Designing a minibinder against an eL8-family ribosomal protein

The target was a Bacillota protein, or possibly one domain of it, from the eL8/eL30/eS12/Gadd45 ribosomal protein family. Its sequence: MPYARISQARKKTVGSRQTLKAVERGQAKVVFVAADAESWVTEPIVQAAKERGIPVEVVPSMKELGRACGIEVNCASAAVLED

The site spanned a helix bearing Ser16, Arg17, Leu20 and Lys21, a patch around Glu38, Trp40 and Val41, and nearby Met62, Asn74 and Ala76. All structures and binding changes here came from computation, with none observed experimentally.

The starting design was a helical minibinder of 94 residues: GKSAEERFDEKDKEFRRLMLELMRADSRERILELMRQIKVVIKEMRKISKESPELKKRFARAGVRFVDVAYGALPPDDPEYAKILREILNELSQ

The first mutant changed the binder's Met23 to Asp, Val67 to Tyr and Val69 to Asp. On the target, Met23 had rested against Ser16, Leu20 and Ile45, Val67 had met Val73, and Val69 had grazed Ser16 and Arg17. Predicted affinity decreased sharply, and no reliable pose emerged. Burying carboxylates in place of nonpolar side chains may have been costly.

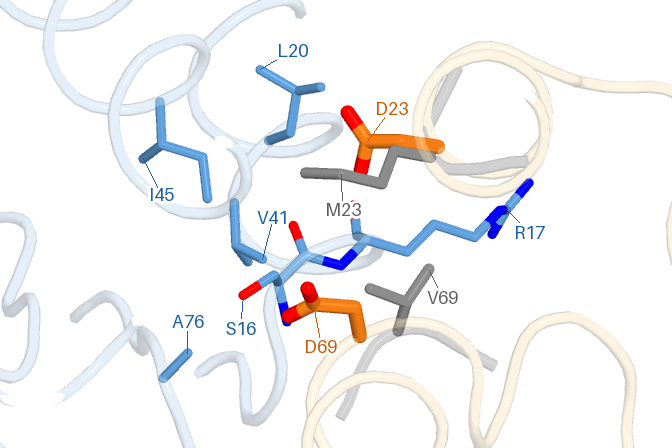
Met23 to Asp and Val69 to Asp, overlaid on the earlier pose near target Ser16, Arg17 and Leu20, with old side chains gray, new ones orange and target residues blue. Here and below, any dashes link polar atoms that lie close in one sampled model; the text goes by what most predictions agree on, which may be fewer bonds.

Next came Arg16 to Gln, Met23 to Ala and Ile31 to Leu. Arg16 had lain against the target's Trp40, Met23 against its Leu20 and neighbors, and Ile31 against its Arg17. This was a far poorer predicted binder than the start, with no dependable placement. Shortening positions 16 and 23 probably removed useful packing.

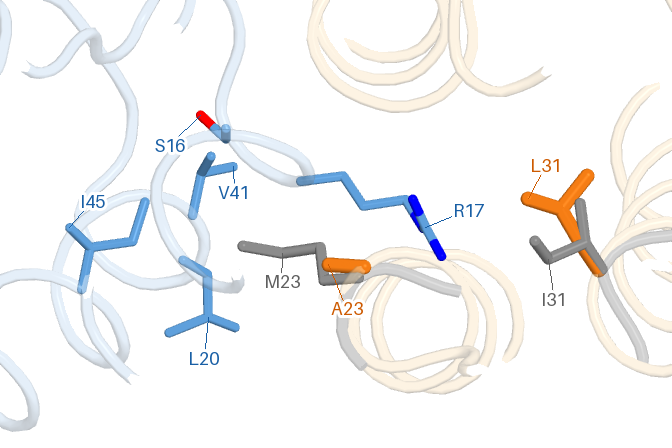
Met23 to Ala and Ile31 to Leu, overlaid on the earlier pose near target Ser16, Arg17 and Leu20.

Arg16 to Gly was paired with Asp26 to Asn, altering the contact with target Trp40 and the salt bridges to target Lys21 and Arg25. The predicted effect was strongly negative. Gly16 hardly reached Trp40, and Asn26 kept only a hydrogen bond to Lys21. Glycine may also have loosened the first helix.

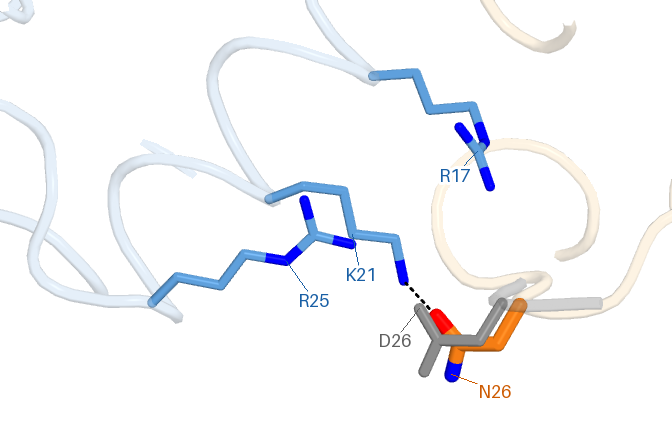
Asp26 to Asn, with target Arg17, Lys21 and Arg25.

Another mutant combined Leu22 to Lys with Tyr71 to Thr. Leu22 had made a backbone hydrogen bond to target Arg17, while Tyr71 had brushed target Gln18. It scored far below the start in the predictions and had no convincing pose. The old contacts did not readily explain this, since lysine retains the same backbone groups.

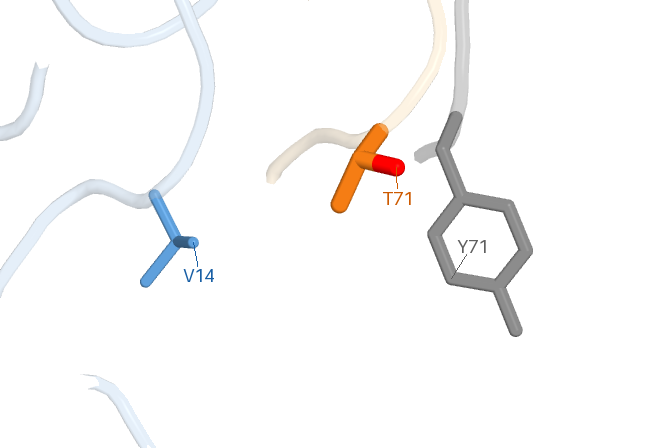
Tyr71 to Thr, with target Val14.

Arg16 to Met and Met23 to Trp replaced side chains facing the target's Trp40 and its Ser16, Leu20 and Ile45, respectively. Predicted affinity decreased steeply, leaving the pose uncertain. The rigid indole may have been too bulky for the space methionine had filled.

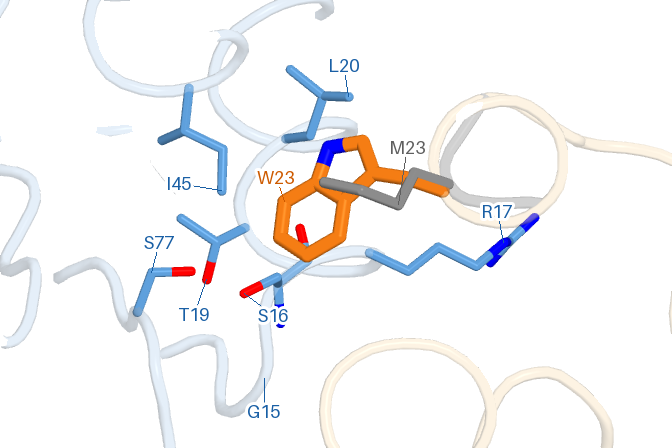
Met23 to Trp, overlaid on the earlier pose near target Ser16, Leu20 and Ile45.

Then came Arg61 to Met, Val69 to Ile and Pro76 to Leu. Val69, on the third helix, had only grazed target Ser16 and Arg17, and the other two had no persistent target contact. The predicted effect was positive, and this mutant became the running best. Ile69 reached the target's Trp40 and Val41, and the binder's Ala73 settled against target Arg17. Met61 and Leu76 still made no lasting contact. Isoleucine's extra carbon plausibly filled a hydrophobic gap, though it was not tested alone.

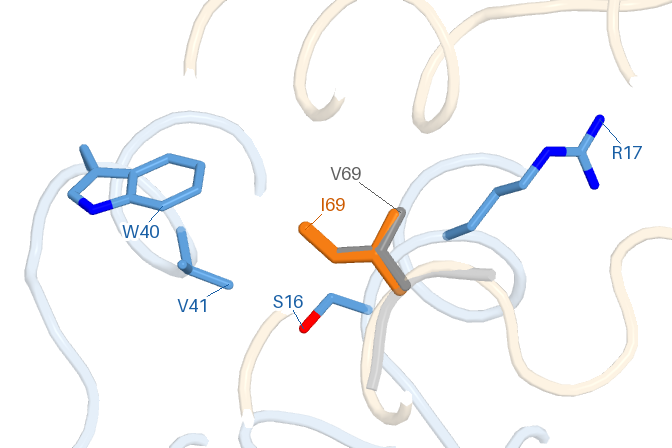
Val69 to Ile, with target Ser16, Arg17, Trp40 and Val41.

On that background, Arg24 to Tyr was combined with Arg65 to Ser. Arg24 had contacted the target's Leu20 and Lys21 and formed a salt bridge with its Glu24. Arg65 had touched target Trp40 and paired with target Glu38. The mutant was a much better predicted binder and became the running best, carrying all five mutations forward.

Both salt bridges disappeared. Tyr24 lay against target Leu20 and Ser65 against target Trp40. The binder's Phe15 now reached Trp40 too, and its Met61 met target Glu38 and Met62, while a few contacts elsewhere lapsed. Exposed salt bridges often contribute little, and removing the long arginines may have let the helices seat better. Neither mutation could be credited separately.

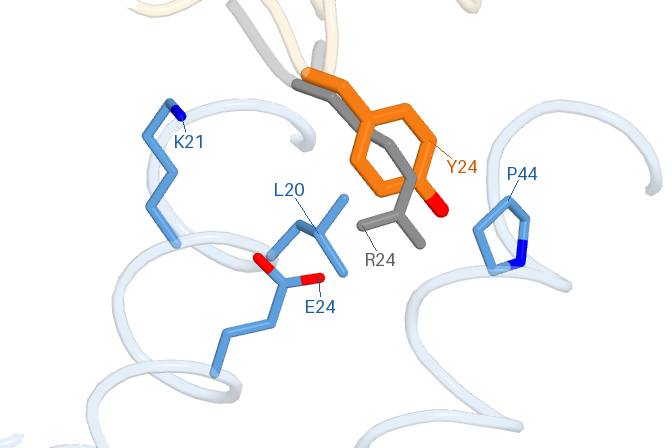
Arg24 to Tyr, with target Leu20, Lys21, Glu24 and Pro44.

Met19 to Lys, Leu20 to Ile and Ser65 to Pro changed binder residues that all touched target Trp40. Predicted affinity decreased relative to the running best. Each replacement still touched the ring, but the binder's Phe15 lost it, and Met61 left target Glu38. A charge beside the indole or a proline within a helix could have disturbed the fit.

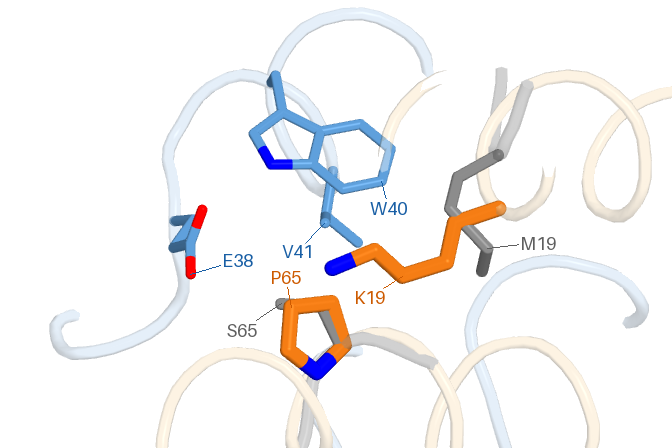
Ser65 to Pro and Met19 to Lys, with target Glu38, Trp40 and Val41.

The next mutant carried Arg16 to Phe, Tyr24 to Glu and Asp26 to Met. In the running best, Arg16 had lain on target Trp40 and formed a salt bridge with target Glu38, Tyr24 had covered target Leu20, and Asp26 had paired with target Lys21. The predicted effect was heavily negative. None of the new residues held a target contact, and Phe15 lost Trp40, suggesting that the first helix had lost much of its grip.

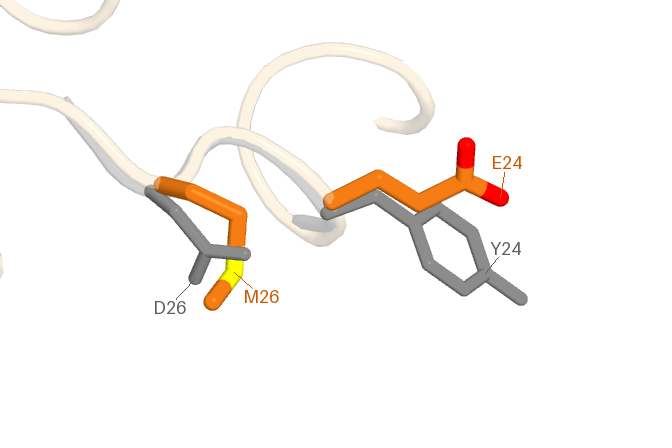
Tyr24 to Glu and Asp26 to Met, with the old binder overlaid on the new pose and no target residue near enough to draw.

Val64 to Ala, Asp68 to Asn and Ala73 to Gly came together. Val64 had touched target Met62 and Asn74, and Ala73 target Arg17. Asp68 had nestled against target Gly15 while hydrogen bonding to Ser16 and the Ala76 backbone. The mutant scored far below the running best in the model. Ala64 lost its contacts, Gly73 scarcely met Arg17, and Asn68 kept the Ser16 bonds but lost the one to Ala76. A carboxylate accepts hydrogen bonds at both oxygens, which probably suited this backbone-lined spot, although lost packing could also have mattered.

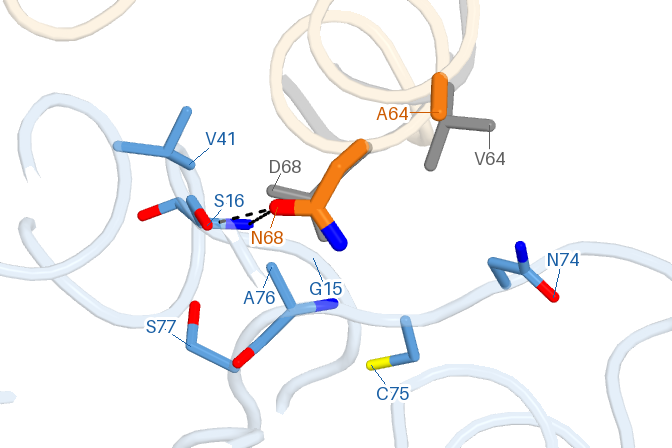
Asp68 to Asn and Val64 to Ala, with target Gly15, Ser16, Asn74 and Ala76.

Phe15 to Leu, Arg16 to Trp and Ala73 to Leu altered residues touching the target's Trp40, Glu38 and Arg17. The result was a poorer predicted binder. Trp16 still met Trp40 and Leu73 still met Arg17, but the Glu38 salt bridge was gone and Leu15 made no stable contact. Added bulk apparently did not compensate.

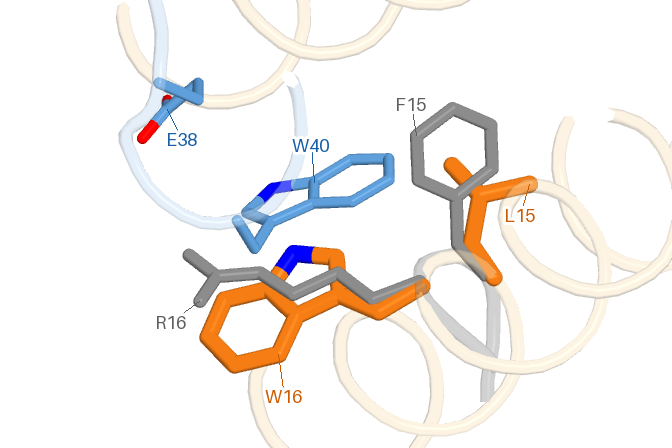
Arg16 to Trp and Phe15 to Leu, with target Glu38 and Trp40.

Two loop mutations followed, Asp26 to Phe and Gly72 to Leu. Asp26 had paired with target Lys21, and the Gly72 backbone had hydrogen bonded to target Gln18. Predicted affinity was essentially unchanged, and the running best stayed. Phe26 only skimmed Lys21, while Leu72 lay against the target's Val14, Gly15, Ile71 and Val73. Either the new packing offset the lost polar contacts, or neither mattered much.

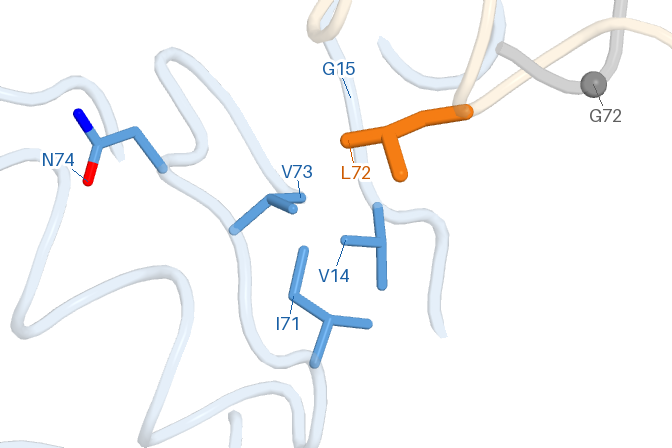
Gly72 to Leu, with the old binder overlaid on the new pose near target Val14, Gly15, Ile71 and Val73.

Asp68 to Leu and Ile69 to Trp changed the residue bonded to target Ser16 and Ala76, and its neighbor against target Trp40 and Val41. The predicted effect was severely negative, and no trustworthy pose remained. Leucine's side chain cannot hydrogen bond, and tryptophan may have overfilled the adjacent space.

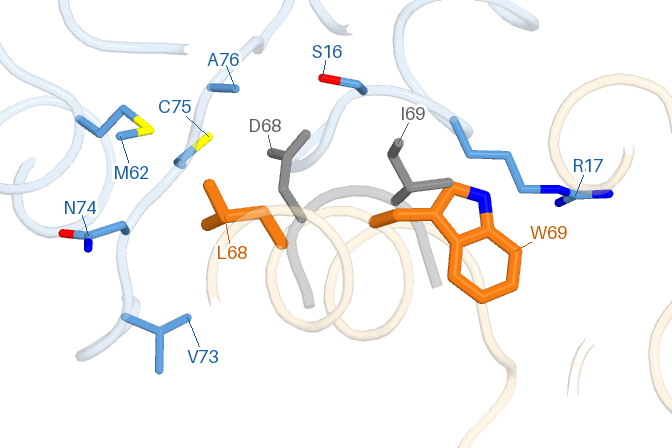
Asp68 to Leu and Ile69 to Trp, overlaid on the earlier pose near target Ser16, Arg17 and Ala76.

Another mutant made Phe15 to Trp, Leu22 to Arg and Ile69 to Ala. Phe15 had touched target Trp40, the Leu22 backbone target Arg17, and Ile69 both Trp40 and Val41. Predicted affinity decreased greatly. Trp15 and Arg22 preserved the old contacts, but Ala69 no longer reached Val41, and the binder's Met61 and Val64 left target Met62. An underfilled position 69 may have unsettled the third helix, and a positive charge near Arg17 may have added to the cost.

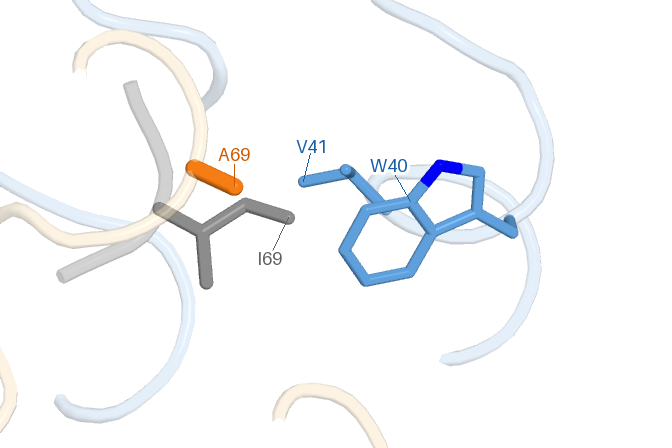
Ile69 to Ala, with the old binder overlaid on the new pose near target Trp40 and Val41.

Phe15 to Tyr, Tyr24 to Asp and Ile31 to Leu replaced residues against target Trp40, against target Leu20 and just within reach of target Arg17. This mutant scored about level with the running best in the predictions and was not adopted. Tyr15 kept Trp40, and Leu31 leaned on Arg17. Asp24 made a backbone hydrogen bond to target Lys21 but sat near the like-charged target Glu24. The ring at position 24 thus seemed dispensable, at least in this combination.

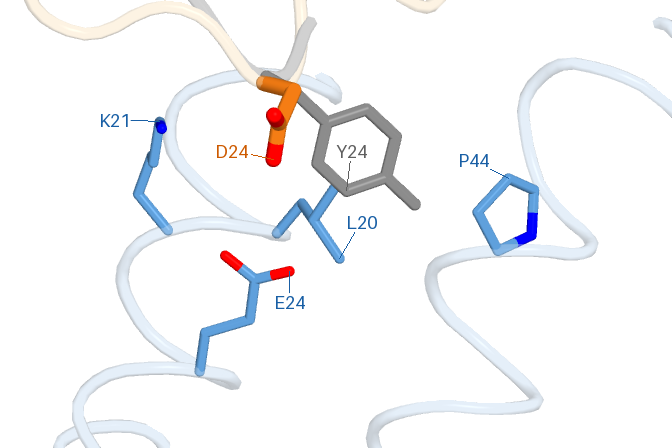
Tyr24 to Asp, with target Leu20, Lys21, Glu24 and Pro44.

Arg16 to Phe, Met19 to Tyr and Met23 to Trp put aromatics along the first helix. Arg16 had engaged target Glu38 and Trp40, Met19 also Trp40, and Met23 target Arg17 and Leu20. This was a much poorer predicted binder, without a credible pose. The rings probably crowded a surface that flexible side chains had accommodated.

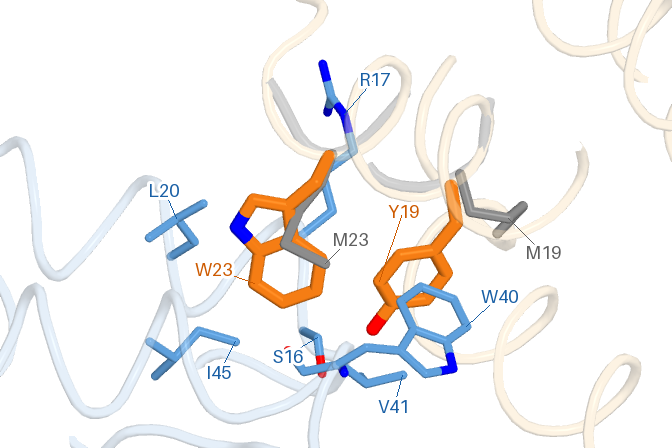
Met23 to Trp and Met19 to Tyr, overlaid on the earlier pose near target Arg17, Leu20 and Trp40.

Phe15 to Leu and Arg16 to Leu again changed residues that had flanked target Trp40, with Arg16 also bridging to target Glu38. The predicted effect was negative. Leu16 still touched Trp40, but Leu15 did not, and the binder's Ser65 traded that ring for a hydrogen bond to Glu38. Leucines apparently could not replace an aromatic contact and a salt bridge together.

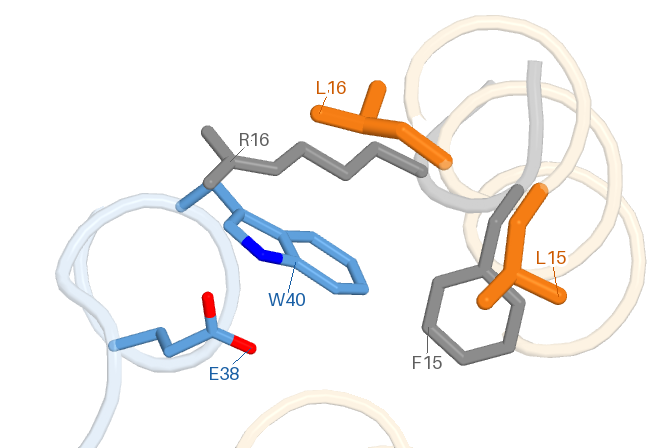
Arg16 to Leu and Phe15 to Leu, with target Glu38 and Trp40.

The best design overall therefore carried Arg24 to Tyr, Arg61 to Met, Arg65 to Ser, Val69 to Ile and Pro76 to Leu. It was a far better predicted binder than the start, with a confidently modelled interface. Its sequence: GKSAEERFDEKDKEFRRLMLELMYADSRERILELMRQIKVVIKEMRKISKESPELKKRFAMAGVSFVDIAYGALPLDDPEYAKILREILNELSQ

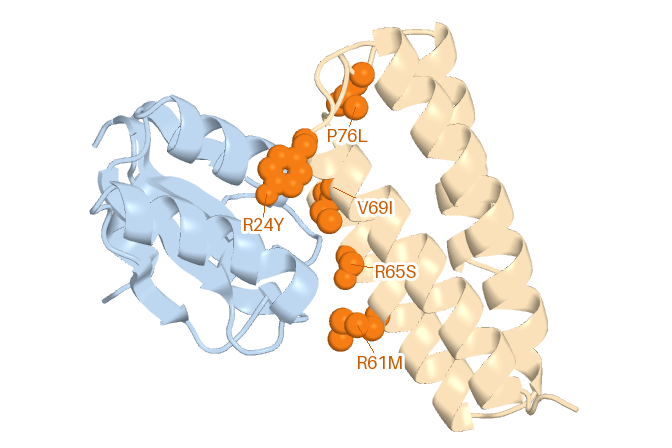
The final complex, with the target pale blue, the binder pale orange and side chains differing from the start as orange spheres.

Although mutations always came in groups, the predictions favored a consistent pattern. The target's Trp40 was best surrounded by the binder's Phe or Tyr at 15, Arg16, Met19, Leu20, a small serine at 65 and a medium-sized hydrophobic Ile69 that also reached target Val41. Arg16 added a salt bridge to target Glu38, and every mutant replacing it fared worse.

Around the target's Ser16 helix, the predictions favored a flexible, nonpolar Met23 and the hydrogen-bonding carboxylate of Asp68, with Met61 and Val64 covering target Met62 nearby. Binder positions 24, 26, 31 and 72 allowed some variation. They disfavored combinations that made positions 23 or 69 charged, tiny or very bulky, removed the carboxylate at 68, or gave up the aromatic ring at 15.